# Substitutions in a nanobody designed against a YafQ family toxin

Target, a type II toxin-antitoxin system YafQ family toxin from Acetomicrobium: MLDIRYSSQFKKDIRRLKRQGKDLEKLREAILLLAEGVALPAHYLDHSLRGQWNKYREIHIENDWILIYRKTEKELSFSFNRFTFRTF

Starting nanobody (VHH): QVQLVESGGGLVQPGGSLRLSCAASGFSISISTMGWYRQAPGKQRELVARFDFIDDADYADSVKGRFTISGDNAKNTVYLQMNSLKPEDTAVYYCNAIRLVSGSSGEKEDYWGQGTQVTVSS

This is the structural model for those sequences.
């Protein structure tokens, strides 16, 4: 299993998501699959980011909730979450 | 193999402090629910402190303000800092982990350490 790292910004994102009532179990399931190196179900839409961010990948936890990650031989890193559309 | 090993228990006077450690192997604490429970002789095991993988700590009312649960993901180790200890804190303290089962549709497994004795007396 890869070493998992959460940035300070990622932790802030998660606290915000919890206050908004998001289901953090969906996030836990996705992180476990990524850390174990198991092929992700297609609905996650796992793909590389473009341009200067091409060492990062994204998956969709929900339609409007995007998890950004970077994976190396030994490490799985989470820097922040993105939302494709603002709630307000 | 999943394993939880507690350490740091001992004899301490009232008002003293101890730090318990729980070294985990076979899974990552960074994606698990980790907790400390305690059991005094003749009593049921009770929750002391629990946290999820992102700073979501929950404490029994009897220990709030005195005990702090924390984790070191790099060492895969969970701690319980116990301050202002009282005789009623005397118990065997157990580390607990709840983790998702790989490849399952949300199944979780519950693991326990062997316990470490904490005794608070004059």
């Amino acid at each position: 299993m890869l070493d998992i790292r959460y940035s300070s910004q990622f932790k802030k994102d998660i606290r915000r998501l919890k206050r908004q009532g998001k289901d953090l179990e969906k996030l836990r399931e996705a992180i476990l699959l990524l850390a174990e190196g198991v092929a992700l179900p297609a609905h996650y839409l796992d793909h590389s980011l473009r341009g200067q961010w091409n060492k990062y990948r994204e998956i969709h936890i929900e339609n409007d909730w995007i998890l950004i990650y970077r994976k190396t031989e030994k490490e799985l890193s989470f820097s922040f979450n993105r939302f494709t559309f603002r709630t307000f | 193999q999943v394993q939880l090993v507690e350490s740091g228990g001992g004899l301490v006077q009232p008002g003293g402090s101890l730090r318990l450690s729980c070294a985990a192997s076979g899974f990552s604490i960074s994606i698990s629910t980790m907790g400390w429970y305690r059991q005094a002789p003749g009593k049921q095991r009770e929750l002391v402190a629990r946290f999820d993988f992102i700073d979501d700590a929950d404490y029994a009312d009897s220990v709030k303000g005195r005990f702090t649960i924390s984790g070191d993901n790099a060492k895969n180790t969970v701690y319980l800092q116990m301050n202002s200890l009282k005789p009623e804190d005397t118990a065997v303290y157990y580390c607990n982990a709840i983790r998702l089962v790989s490849g399952s549709s949300g199944e979780k497994e519950d693991y326990w350490g062997q316990g470490t004795q904490v005794t608070v007396s004059s």

The site centered on the target's helical stretch from L24 to E36 and included nearby I14 and strand residues I4 and Y6. Initially, the binder's CDR1 met the strand and helix, CDR2 lay against Y6, I14 and the helix, and CDR3 ran along the helix's charged and nonpolar side chains. All complexes were modeled, and every binding outcome is a prediction rather than a measurement. Residues are numbered sequentially along each chain, not by an antibody scheme. Each variant was compared with the template, the best design up to that point.

1. The first variant combined F53W and I54T in CDR2 with S102N in CDR3. Binder F53 had rested on target Y6, L27, R28 and I31, I54 had touched target I14, and S102 had hydrogen-bonded to target E36. The set was predicted to stabilize the complex and became the template. W53 additionally reached target F10 and L24, and T54 kept I14 while hydrogen-bonding to target K18. Fuller coverage of the hydrophobic patch may have outweighed losing the E36 bond and binder D52's salt bridge to target R28.

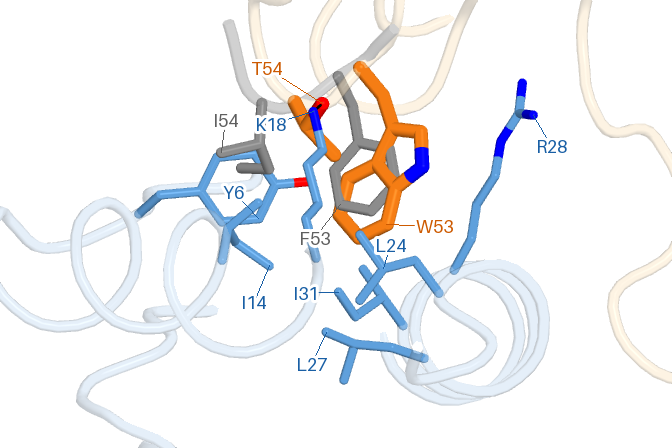
F53W and I54T near target Y6, I14, K18, L24 and R28, with old side chains gray, new ones orange and target residues blue. These views use one predicted model apiece and draw its polar contacts as dashes; a bond that most other predictions lack is treated as absent in the text.

2. S28W in CDR1 was paired with G106R in CDR3. Binder S28 had only grazed target M1 and I4, and G106 target E29. The pair was computed to be favorable and was carried forward. W28 lay across target M1, I4, A35 and E36 and hydrogen-bonded to the L2 backbone. R106 found no stable partner, so the indole spanning strand and helix was the likelier contributor.

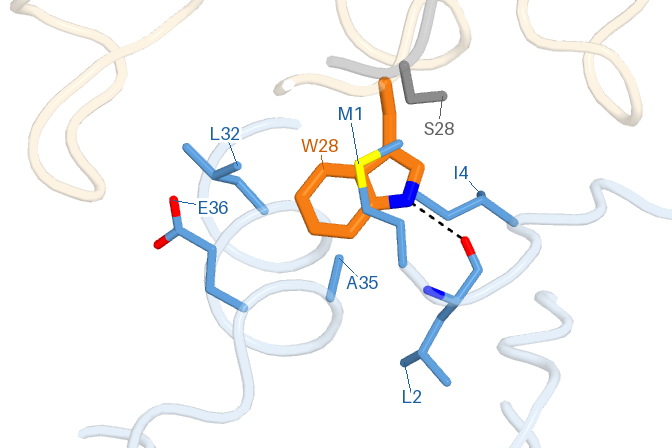
S28W beside target M1, L2, I4, A35 and E36.

3. W28S, D55G and S105T came next. Binder W28 had covered the target's N-terminal patch, D55 had no lasting contact, and S105 had touched target E25. This variant underperformed in silico and was set aside. S28 retained only target M1, while G55 and T105 engaged nothing consistently. Removal of the indole was a plausible cause.

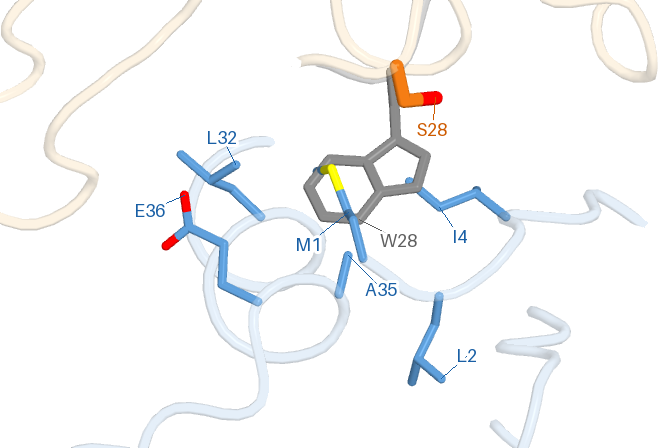
W28S beside target M1, L2, I4 and A35.

4. T33V in CDR1 accompanied G103Y and S105K. Binder T33 had brushed target R28, G103 had skimmed target E29, L32, L33 and E36, and S105 had met E25. The combination was computed to be unfavorable. Y103 settled on E29 and L33, but K105 had no partner, and binder I31 and L100 both lost target R28. The added bulk may have shifted the loops away from the helix.

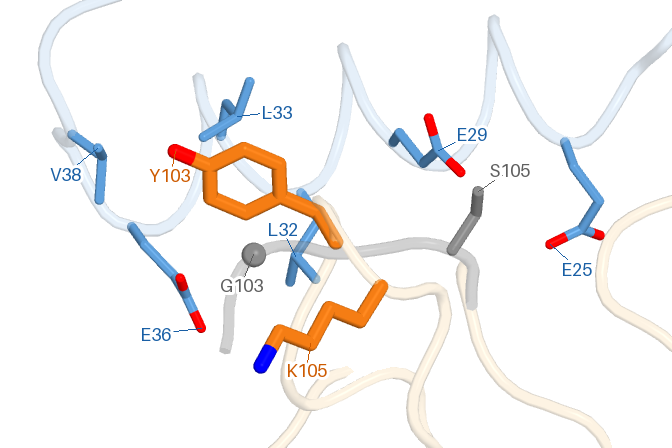
G103Y and S105K near target E25, E29, L33 and E36.

5. L100Y alone replaced a CDR3 leucine that lay against target R28 and L32. It was predicted to destabilize the complex. Y100 kept R28 but lost L32, suggesting that the long aromatic ring fitted this nonpolar spot less well than leucine.

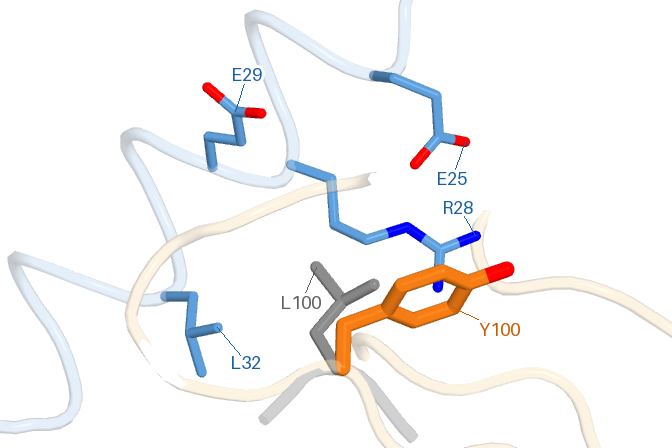
L100Y near target E25, R28, E29 and L32.

6. W28S and W53F restored two starting residues. Binder W28 had covered target M1, I4, A35 and E36, and W53 the patch from target Y6 to I31. The prediction was unfavorable. S28 made only glancing contact, F53 no longer reached target L24, and binder T54 lost target I14 and K18. Both smaller side chains probably buried less surface, although their effects were not separated.

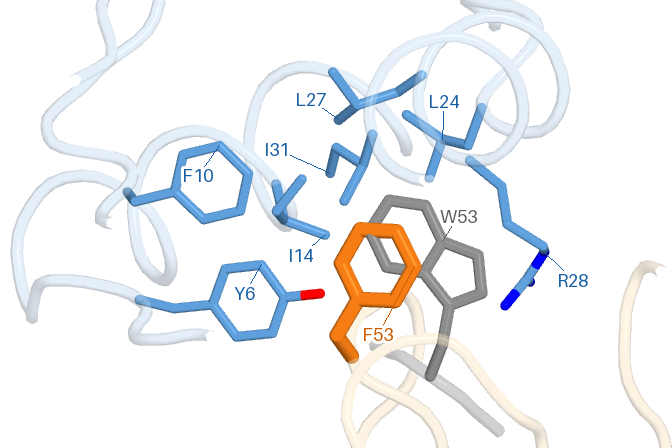
W53F among target Y6, F10, I14, L24, L27 and I31.

7. W28P and S30G both altered CDR1, where W28 had bonded to the target's L2 backbone and S30 had touched target Y6 and made a main-chain hydrogen bond to it. The variant underperformed the template in silico. P28 held target M1 and I4 but lost A35, E36 and the L2 bond, and G30 kept only its hydrogen bond. Reduced packing was the likely cost.

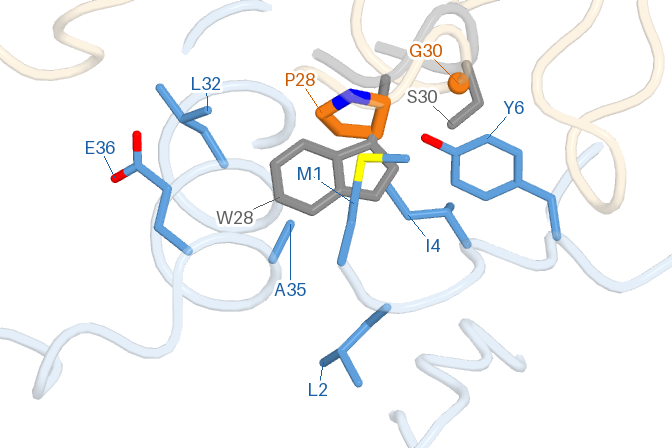
W28P and S30G near target M1, L2, I4 and Y6.

8. T33Y, W53Y and S105Q were combined. Binder T33 had been marginal at target R28, W53 had filled the hydrophobic patch, and S105 had touched target E25. The set was predicted to be severely damaging. Y33 hydrogen-bonded to target E25 and R28, and Y53 to the L24 backbone, but Y53 lost its packing against F10, I14, L24, L27 and I31. Q105 had no partner. The new polar bonds apparently did not replace the nonpolar contact.

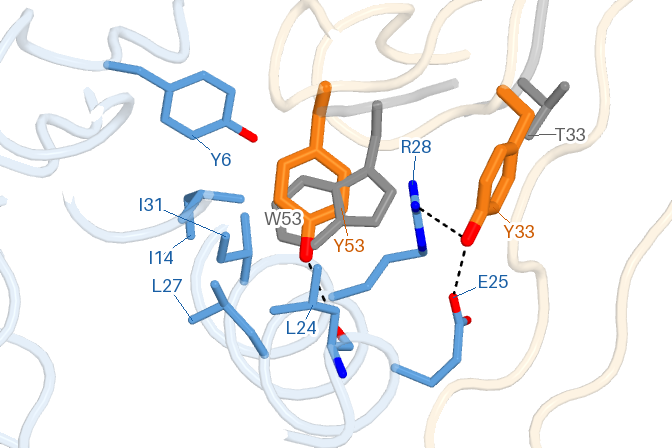
W53Y and T33Y near target Y6, L24, E25 and R28.

9. I31W, D52R and S105L spanned the three CDRs. Binder I31 had nestled among target I4, R28, I31 and L32, with a main-chain bond to R28. D52 had grazed target K18, and S105 had met target E25. The variant fell far below the template in silico, and could not be placed reliably on the target. Crowding by W31 or repulsion of R52 by K18 and R28 were possible causes.

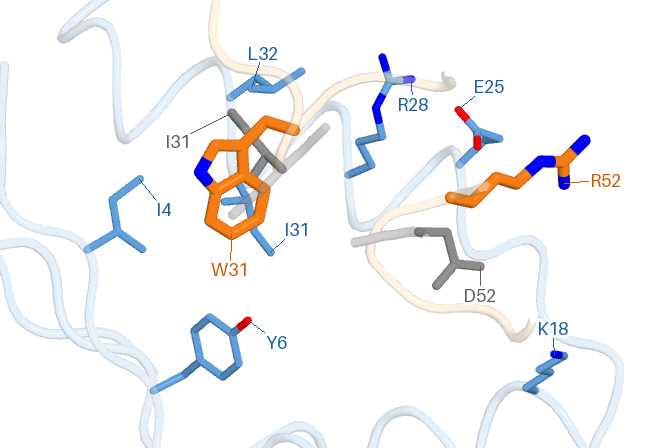
I31W and D52R near target I4, K18, R28, I31 and L32.

10. W28S was paired with K108Y. Binder W28 had covered the target's N-terminal patch, and K108 in CDR3 had sat near the like-charged target R28. Together they were predicted to destabilize the complex. Y108 removed that charge pairing and hydrogen-bonded to target E25, but S28 hardly reached M1 and I4. Any benefit in CDR3 seemed too small to offset the missing indole.

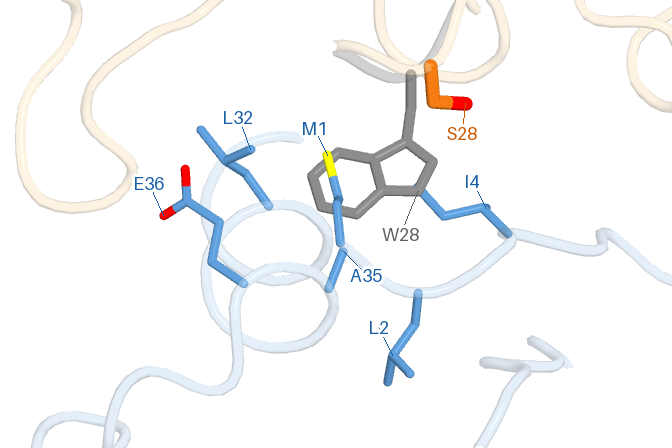
W28S near target M1, I4, L32, A35 and E36.

11. F27K, S30G and D55Y replaced residues that had, respectively, brushed target M1, engaged target Y6 and made no regular contact. The result was computed to be strongly unfavorable, with no dependable binding geometry. G30 had been compatible with a defined complex in variant 7, which cast suspicion on the other substitutions. F27 may have supported the CDR1 fold.

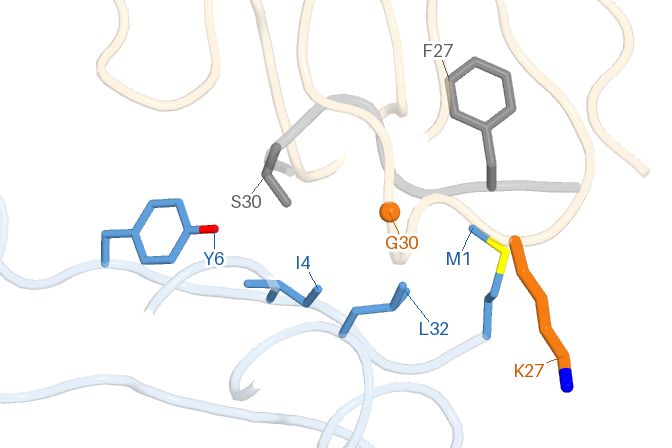
S30G and F27K, laid onto the earlier design's pose, near target M1, I4 and Y6.

12. I31K alone changed the binder isoleucine seated among target I4, R28, I31 and L32. It was predicted to be highly damaging, and the model settled on no convincing complex. Lysine would probably have carried a charge into a largely nonpolar pocket beside the positive R28.

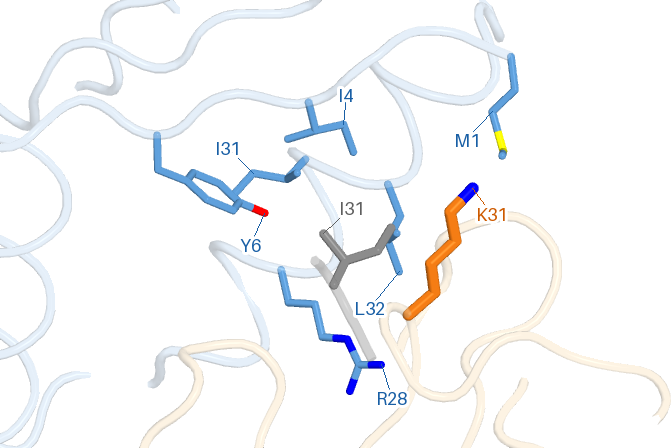
I31K among target I4, R28, I31 and L32.

13. S104L changed a CDR3 serine that had only skimmed target E29. This variant outperformed the template in silico and replaced it. L104 rested on target L33. Binder G103 also gained a main-chain bond to target E36, L100 regained target E29, and R106 formed a salt bridge to target D23. The leucine pairing may have anchored the loop along the helix.

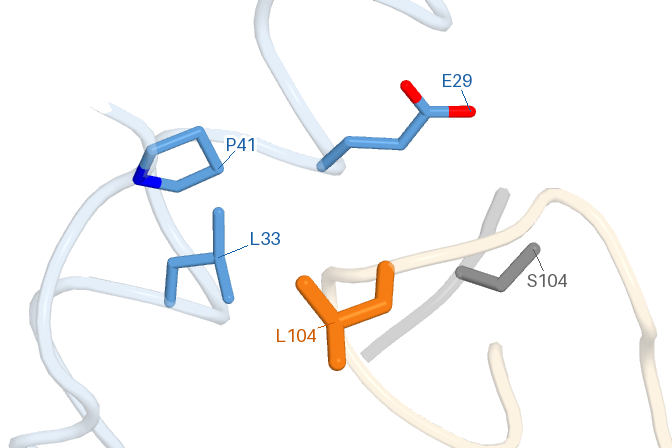
S104L near target E29, L33 and P41.

14. W28V was combined with G103H. Binder W28 had contacted target M1, L2, I4, L32 and A35, and G103 had bonded to target E36. A large destabilization was predicted. V28 kept only M1 and I4. H103 touched target E29 and L33, but the E36 bond and binder L104's contact with L33 disappeared. Both loops thus appeared less well seated.

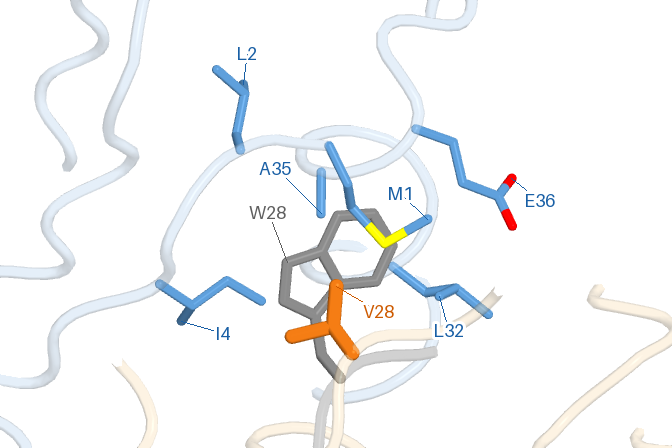
W28V beside target M1, L2, I4, L32 and A35.

15. D52G and L104K replaced the aspartate then salt-bridged to target K18 and the leucine on target L33. The pair was computed to be unfavorable. K104 still touched L33, but G52 contacted nothing steadily, and the hydrogen bonds from binder T54 to K18 and G103 to target E36 were lost. The weakened polar network may have explained the decline.

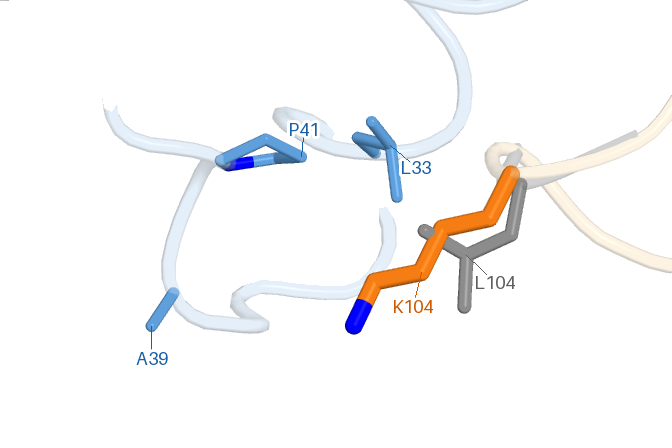
L104K near target L33, A39 and P41.

16. W28Y, W53Y and R106N were tested together. The binder's tryptophans had occupied their respective patches, and R106 had formed salt bridges to target D23 and E29. The variant underperformed in silico. Y28 preserved most contacts, including the bond to target L2. Y53 again bonded to the target's L24 backbone but lost packing on I14 and L24, binder T54 lost target K18, and N106 merely grazed E29. The CDR2 and CDR3 losses seemed the likelier causes.

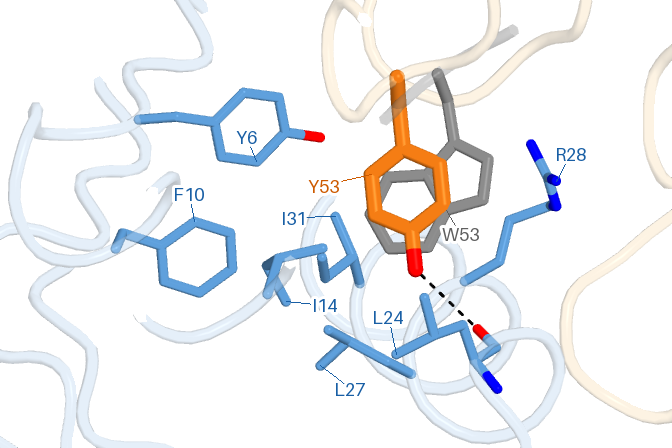
W53Y among target Y6, I14, L24, L27, R28 and I31.

17. I31Y alone replaced the binder residue held against target R28, I31 and L32. It was predicted to destabilize the complex greatly, and no reliable arrangement emerged. With the tryptophan and lysine variants, this suggested a pocket suited to a compact aliphatic side chain.

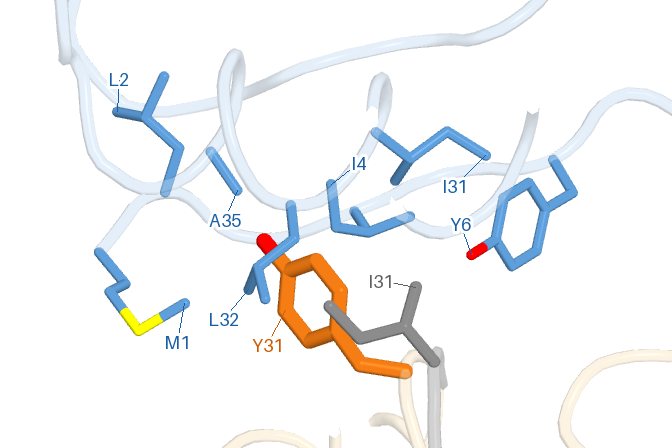
I31Y near target I4, Y6, I31 and L32.

18. F27E was paired with I98R in CDR3. Binder F27 had lightly touched target M1, and I98 had no persistent target contact. The pair was computed to be markedly unfavorable. E27 lay against M1, R98 made a main-chain bond to target R28, and binder W53 lost target I14. These contacts did not explain so large a decline, though the new charges may have disturbed the binder's own packing.

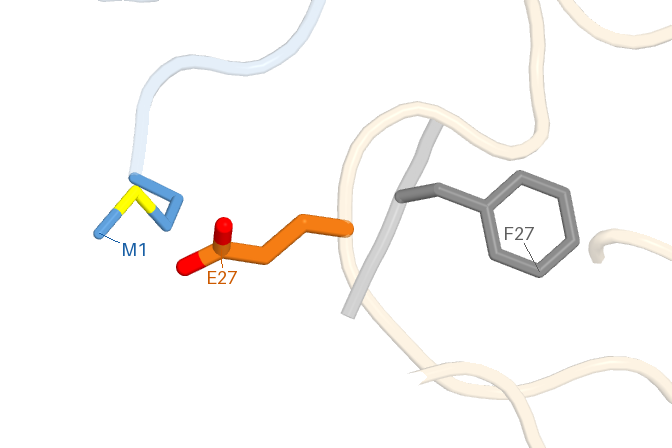
F27E beside target M1.

19. L100P replaced the binder leucine lying on target R28, E29 and L32. It was predicted to be tolerated, with essentially no change, and the template was retained. P100 kept R28 and L32, although its E29 contact and binder I31's main-chain bond to R28 were lost. Unlike tyrosine, proline preserved the L32 contact, which may explain the difference.

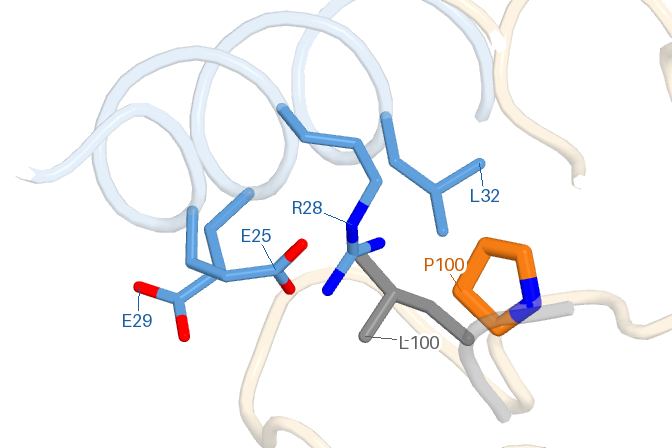
L100P near target E25, R28, E29 and L32.

The best design was variant 13, carrying S28W, F53W, I54T, S102N, S104L and G106R. It far outperformed the starting nanobody in silico, and its interface was modeled with confidence.

Final sequence: QVQLVESGGGLVQPGGSLRLSCAASGFWISISTMGWYRQAPGKQRELVARFDWTDDADYADSVKGRFTISGDNAKNTVYLQMNSLKPEDTAVYYCNAIRLVNGLSREKEDYWGQGTQVTVSS

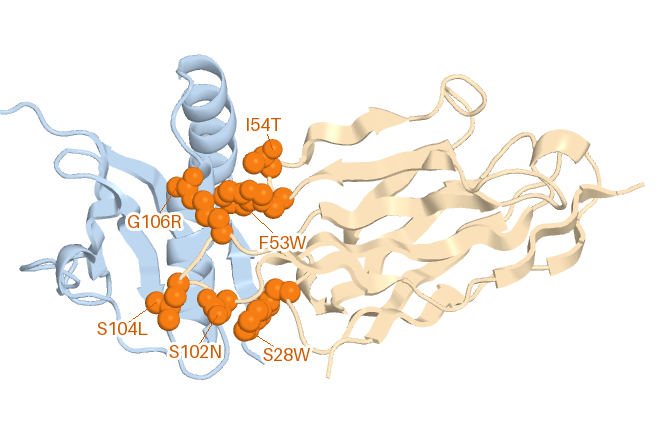
The whole final complex, with the target pale blue, the binder pale orange and side chains that differ from the start as orange spheres.

The predictions favored hydrophobic anchors in all three loops. Binder position 28 did best with tryptophan over target M1, I4, L32 and A35, and position 53 with tryptophan against target Y6, I14, L24, L27, R28 and I31, although neither was tested alone. Single substitutions supported isoleucine at binder position 31, leucine or proline at 100 against target L32, and leucine at 104 against target L33. Around these anchors, the favored design had complementary polar groups: binder D52, T54 and D56 at target K18, R106 at target D23 and E29, and K108 at target E25.

The predictions argued most clearly against lysine or large aromatics at binder position 31, and against tyrosine at 100. Evidence from combined substitutions also disfavored small residues at 28, tyrosine at 53, bulk at 103, and charges at 27 or 98. New hydrogen bonds were not predicted to compensate where nonpolar packing had been given up.